Designing a minibinder for phosphoribosylglycinamide formyltransferase 1

The surface this binder covers is largely helical, with exposed leucines, prolines and valines set among lysines and arginines. It belongs to phosphoribosylglycinamide formyltransferase 1 from Geobacteraceae, and the binder is a helical miniprotein of 90 residues. All structures and binding outcomes here are computed, not measured.

The target sequence is: MSTLSVVMVVSSDPSDIYFANQLARRLGAAAVVMEDQQVPVPMAKRVAKLGQKLLRPWEIPGLLRERRIVAEHVRRSSAIDRAGFGDDGYRLQLPDSCRVIRVSGKNSVNLPATVAAVRELAPDLLLLCGCSIVKQELLSVPRLGALNLHGGLAQKYRGVWTTLWAVVNREPEYVGATVHFVSAGIDDGDIIFQGRPGIEAGDDPESLYVKVVKLGVEMMVAAVGSLASGEVRRYRLEERGELYLSRMVTPAVLEKAWLAIEDGVIPAYLAAKNERDQPVVACMRGYFSP

The starting binder is: MSDFLNLENFDDDDEEIMIIASMSEEEQKEYFDEAVEKFDKNVEEKLKNAKGEKDREKILKQYKKYSEMFKETIALDVELVKYYKENYGN

The two are predicted to dock like this:
């Protein structure tokens, strides 16, 4: 097999649009399924929610503290994302031959109509980044299975926001990416490649995340190439990293990540890079060096 | 991010900015203007019921601080709503 037919399944986040644009140029794609996970709530709930805010003025100082933290994170992160991903993060730029299948709502990648549209294309592979968990009905469609780009080293970090969590835990040496086959578990399928970006003194949680995504795109290209040639190596995940859920990222956690940067977590790592990298490299599988 | 758990883990407090972002620009302005107006009217009522000049001064000092904090919170919410419309509304 010299060329594989792929369908990508992504969210509407800048990182995922970047992933889709880059892989469509490098590999071609039959389609991109774009899952818009942001769905408005019903009007009745909107009215009830808004009314509660005005009854508790003693909660205002705490609310302001949290809003300042979140707003500052969003300001910094959106500027970094725009600079790092450019137009490729904010506008789909796909060849005319690539279908765009837009779906709305949580878990909408798994709806019967979505599955039927993908089955019609008869893809060899699904390539996943940032979408809802893909269930068996969709996973069974591709001839060779599905590959996922995970923004962490799965032996240490599974789940979401894993680049941020490595900074919060003051171990930026574990910032990296994993390309793996999709299994029933979360980030625990067989590994094809793992890699770590070059960390620089001026990095922060979001600039590291941009680097992780860009590295992950290169790793995904290589992984599809290895499958096409029949030369793919697979490594079982022998130690499952800690699972990080999205609800664990509170304003306090966001604050801790940026305070770790102010405290010099990156310079401290760079000063001890050779020593701190040794156990990380030893645990990695499918080491990818661009 | 890859392998994200979907948003079904959000609770009601995490949905607030998304609720406001789903409104029209006119509805958003009305919401924020009404919130500020209600807060200001509450302060006016407490001043009307003040018991002497010292009580009035205490009320003014306390509610000036809360009013400033509330208005800053509103300004930050406006900024976050704009961000979500620009980055996820397309």

Mutations are always in the binder, and the residues they are said to contact are the target's.

The first round combines F4Y, I19A, D77P and N87V. Phe4 grazes Trp161, Ile19 rests on Val41, Arg46 and Lys49, Asp77 forms a salt bridge with Arg67, and Asn87 brushes Ser12, Arg82 and Tyr90. Can this variant out-bind the start? No, it is predicted to tie, and the start stays. In a shifted pose, Tyr4 hydrogen-bonds to Asp81 and the Ser15 backbone, while Ala19 loses most of its packing and Pro77 loses the salt bridge. Gains and losses may cancel.

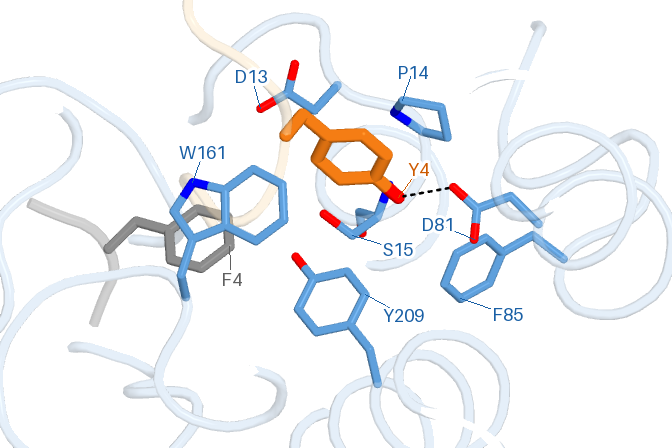
F4Y is shown near target Ser15, Asp81 and Trp161, with the old side chain gray, the new one orange and target residues blue. Each close-up shows one of several predicted models, with close polar atoms joined by dashes; only those that persist from model to model count as bonds in the text.

Next come M18T and L76Q. Met18 lightly touches Gln38 and Val39, and Leu76 lies against Arg67 and Arg68. Is complex formation favored or disfavored? Strongly disfavored, the prediction says, and the pair is dropped. No reliable pose emerges. Glutamine may cover the arginines' carbon chains less well than leucine, but neither mutation is tested alone.

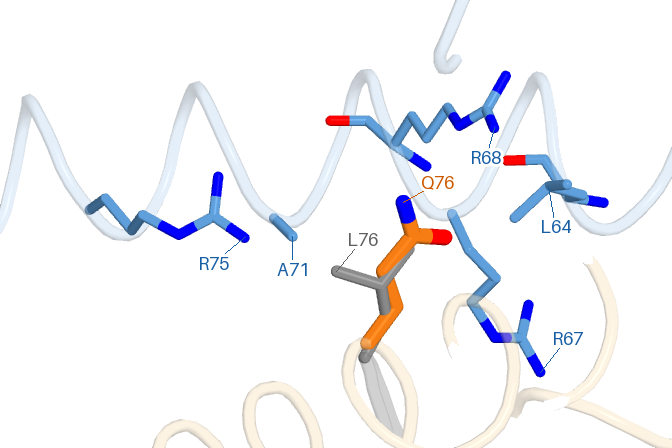
L76Q is laid onto the earlier pose beside target Arg67 and Arg68.

The third round tries D13F and N87K. The binder's Asp13 pairs with Lys49, while Asn87 makes only glancing contact. Might this variant be expected to bind more poorly? No; it should bind far better, and it becomes the best design so far. The pose moves, Phe13 settles on Val70, Thr250 and Pro251, and Lys87 forms a salt bridge with the target's Asp13. Both nonpolar burial and the new charge pair could contribute.

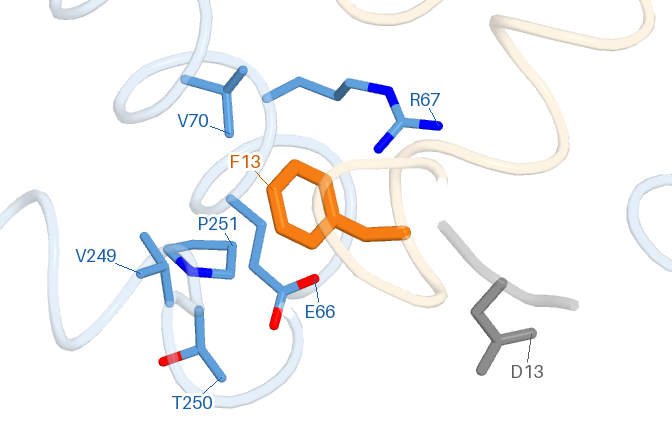
D13F is shown with target Val70, Thr250 and Pro251.

F13A and Y31I then replace that phenylalanine and Tyr31, which leans on Leu50 from the binder's second helix. How would they change the interaction? They are predicted to weaken it and are not kept. Ala13 only skims Arg67, and Ile31 hardly reaches Leu50, so lost aromatic packing is a likely cause.

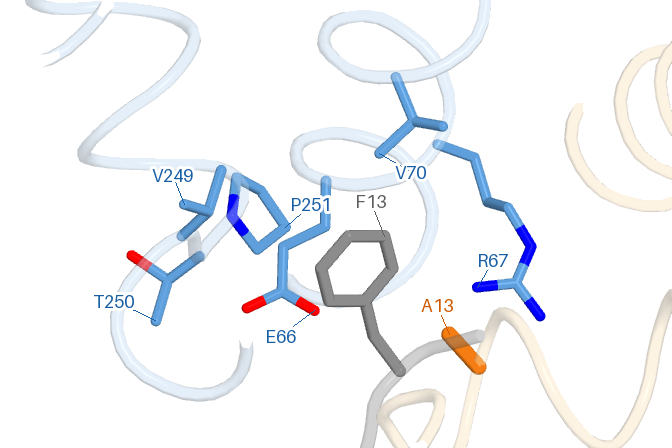
F13A is shown with target Arg67, Val70 and Pro251.

F70V alone shrinks a third-helix residue that contacts Ile60. True or false: this costs the binder some binding. False; it gains predicted binding, and the mutation is carried forward. The binder's Val70 meets both Leu54 and Ile60, and its Glu16 and Tyr31 gain hydrogen bonds to the Leu50 backbone. The smaller side chain may let the helices seat better.

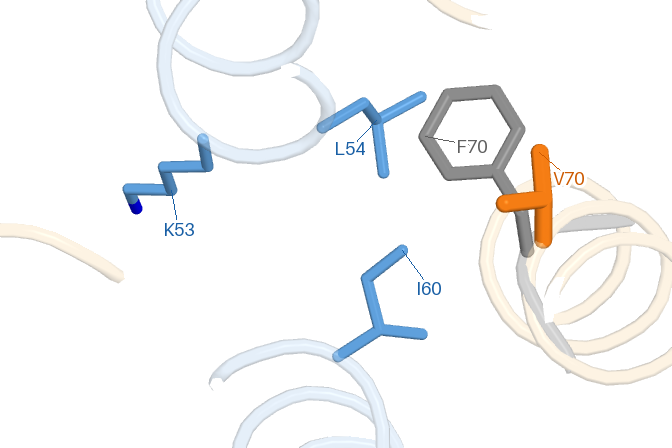
F70V is shown with target Leu54 and Ile60.

The sixth round brings L5D, L7Y, T73K and D77W. Loop residues Leu5 and Leu7 graze Ile133 and Gln37 respectively, Thr73 sits against Leu63 and Arg67, and Asp77 pairs with Arg67. Would you call this a gain or a loss? Seemingly a large loss in computed binding, so all four are discarded. The variant has no dependable pose. Adding a positive charge near target Arg67 while removing its acidic partner is a plausible cause.

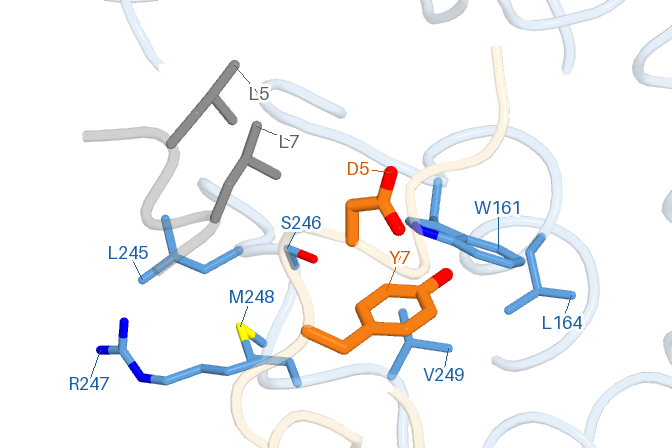
L7Y and L5D are laid onto the earlier pose near target Trp161, Arg247 and Val249.

F10W and A35T enlarge Phe10, which touches Val39, and Ala35, which touches Leu50. Can this variant out-bind the best design so far? No, it falls short in the prediction and is set aside. Trp10 finds Val70 and Leu254, and Thr35 finds Leu54, but the binder's Tyr31 loses its hydrogen bond to Leu50 and Phe32 loses its packing there. The second helix may be pushed out of place.

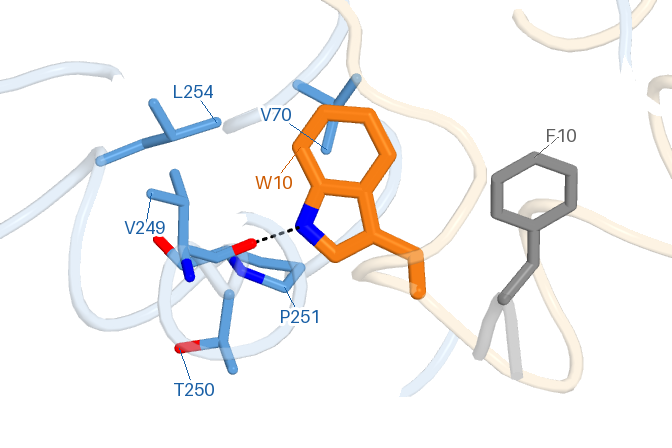
F10W is shown with target Val70 and Leu254.

The eighth round pairs V43F with T73I. Val43 has no lasting contact, and Thr73 lies on Leu63 and Arg67. Do these mutations favor or disfavor the complex? They are predicted to favor it, and both are kept. Phe43 reaches Pro57, Ile73 adds Leu64, and the binder's Asn42 gains a hydrogen bond to the Leu55 backbone. Fuller coverage of this hydrophobic stretch probably helps.

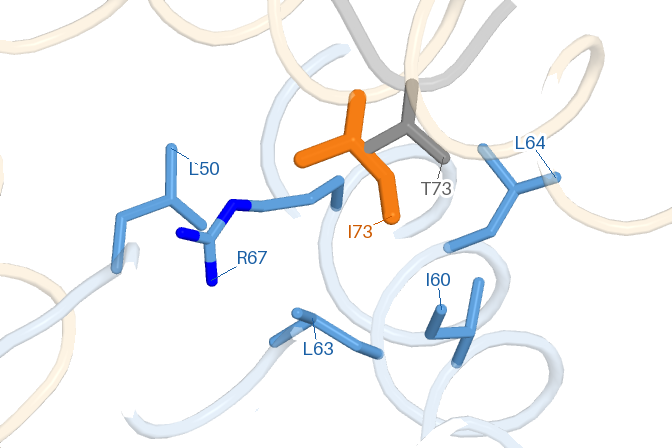
T73I is shown with target Leu63, Leu64 and Arg67.

F4S, L5A, L7K and E15Q alter the binder's N-terminal region. Phe4 and Leu5 have no steady partners, Leu7 brushes Lys106, and Glu15 pairs with Lys49. Should poorer binding be expected? No; the modelled binding improves, and this becomes the best design so far. The three new loop residues make no stable contact, Gln15 just reaches Val47, and the binder's Tyr83 gains Arg75 as the pose shifts. The contacts do not clearly explain the gain.

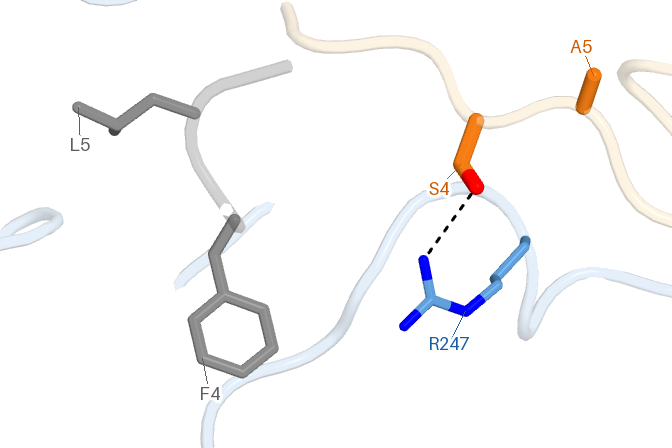
F4S and L5A are shown with target Arg247.

N6D and M69D add two acids. Asn6 has no steady partner, whereas Met69 covers Ile60, Pro61 and Leu64. How would the interaction change? By the prediction, it likely wouldn't, and neither is adopted. Asp6 remains free and Asp69 still meets Ile60 and Leu64, suggesting that position 69 is exposed enough to tolerate a charge.

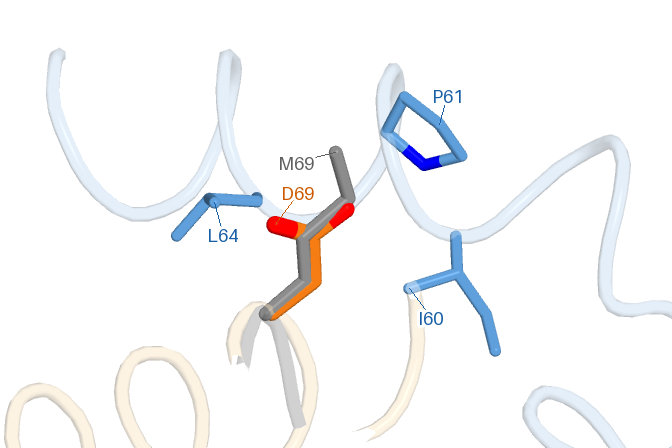
M69D is shown with target Ile60, Pro61 and Leu64.

The eleventh round makes F13D and Y66V. Phe13 now contacts Glu66, Arg67, Val70 and Pro251, and Tyr66 lies over Pro57 and Pro61. True or false: these mutations cost binding. True; predicted binding is lost, and both rings stay. Val66 still packs, on Pro57 and Ile60, but the binder's Asp13 merely grazes Lys53. As with alanine, leaving the patch around target Val70 without its ring probably hurts, though Y66V may share the blame.

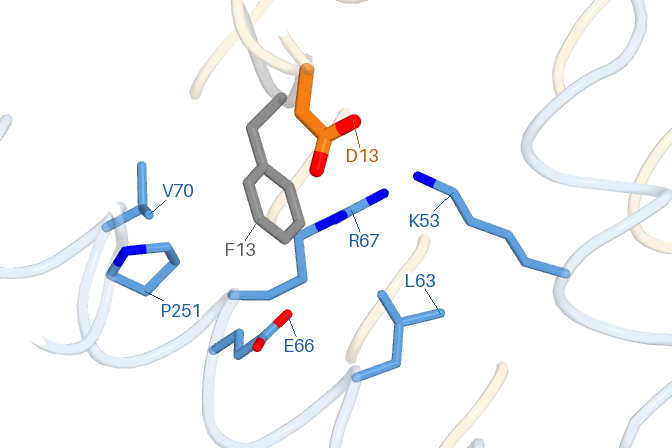
F13D is shown with target Lys53, Glu66, Val70 and Pro251.

F39L trims a second-helix residue resting on Leu54 and Ile60. Is that a gain or a loss, in your view? Seemingly a wash in the prediction, so Phe39 stays. Leu39 moves to Pro57 and the binder's Lys38 picks up Leu55, which may compensate.

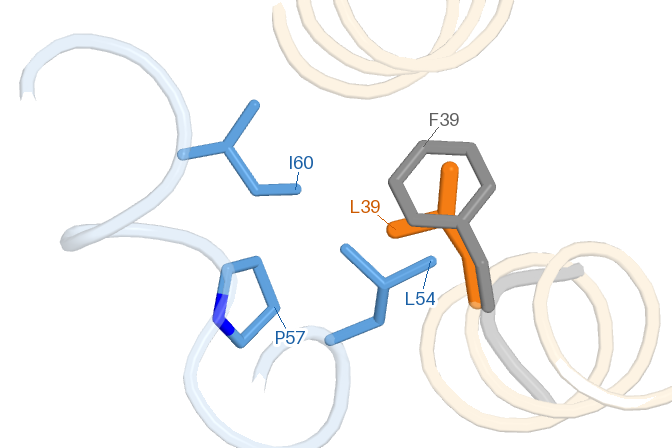
F39L is shown with target Leu54, Pro57 and Ile60.

A35Y and E86H follow. Ala35 sits against Leu50, and Glu86 skims Arg82 and Tyr90. Can this pair out-bind the best design so far? No, its predicted binding is weaker, and it is dropped. Tyr35 contacts Leu50 and Leu54, and His86 hydrogen-bonds to Arg82. As with threonine at 35, however, the binder loses Tyr31's hydrogen bond and Phe32's packing at target Leu50, which suggests crowding.

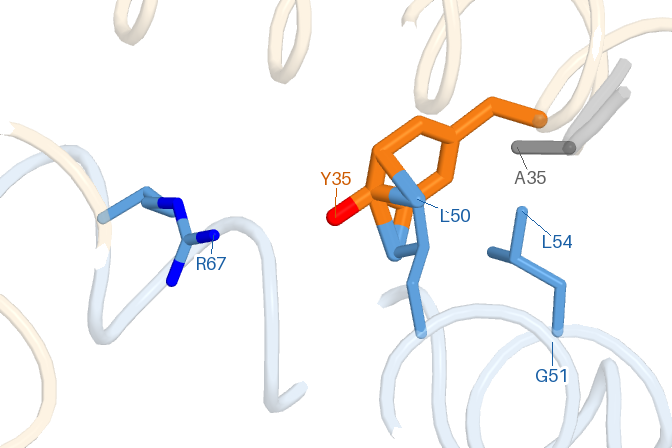
A35Y is shown with target Leu50, Gly51 and Leu54.

Another round combines N9F, A35E, L80F and Y84F. Asn9 contacts Arg247, Ala35 meets Leu50, Leu80 covers Ala71 and Val74, and Tyr84 touches Gln38. Is complex formation favored or disfavored? Neither; it is predicted to be about the same, and nothing is carried forward. Phe9 packs among Val70, Trp161, Val249 and Leu254, but the binder's Phe10 gives up Trp161 and Leu254. Glu35 meets Gly51, Phe80 covers Arg67, Val70 and Ala71, and Phe84 loses steady contact. The variant appears to trade contacts evenly.

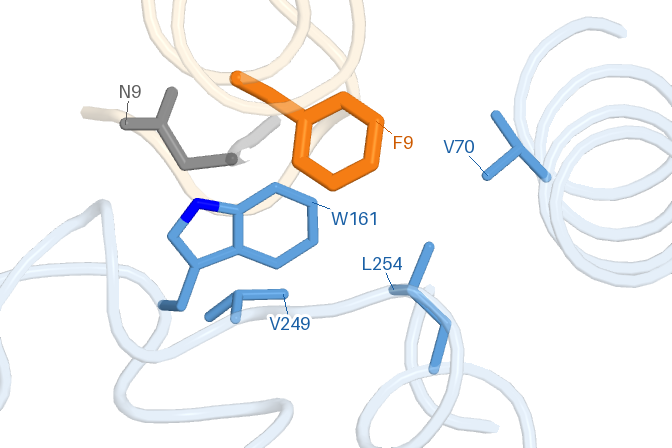
N9F is shown with target Val70, Trp161, Val249 and Leu254.

The best design overall carries F4S, L5A, L7K, D13F, E15Q, V43F, F70V, T73I and N87K. It has a confidently modelled interface and is predicted to bind far better than the start.

Its sequence is: MSDSANKENFDDFDQEIMIIASMSEEEQKEYFDEAVEKFDKNFEEKLKNAKGEKDREKILKQYKKYSEMVKEIIALDVELVKYYKEKYGN

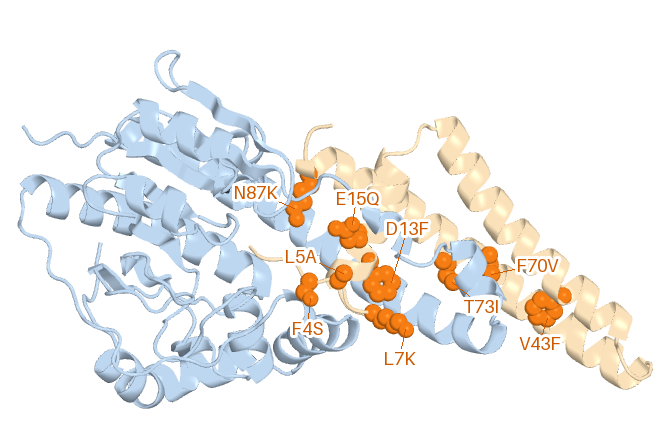
The final complex shows the target in pale blue and the binder in pale orange, with side chains that differ from the start as orange spheres.

The predictions favor a binder that covers the target's hydrophobic stretch from Leu50 to Leu64 and the patch around its Val70 and Pro251. On the binder, that means phenylalanines at 10, 13 and 43, tyrosines at 31 and 66, isoleucine at 73 and valine rather than phenylalanine at 70, although only the valine's benefit is isolated. Around this core, the binder's Leu76 lies along target arginines, and acids at 16, 72, 77 and 79 pair with target Lys53, Arg67, Arg68 and Arg75.

Binder positions 39 and 69 appear tolerant, and 4, 5 and 7 need no large hydrophobic side chains. The predictions argue against removing the ring at 13 and, more tentatively, against a polar residue at 76 or a positive charge beside target Arg67. Alanine looks safest at 35, since variants with threonine or tyrosine fare worse and one with glutamate only ties.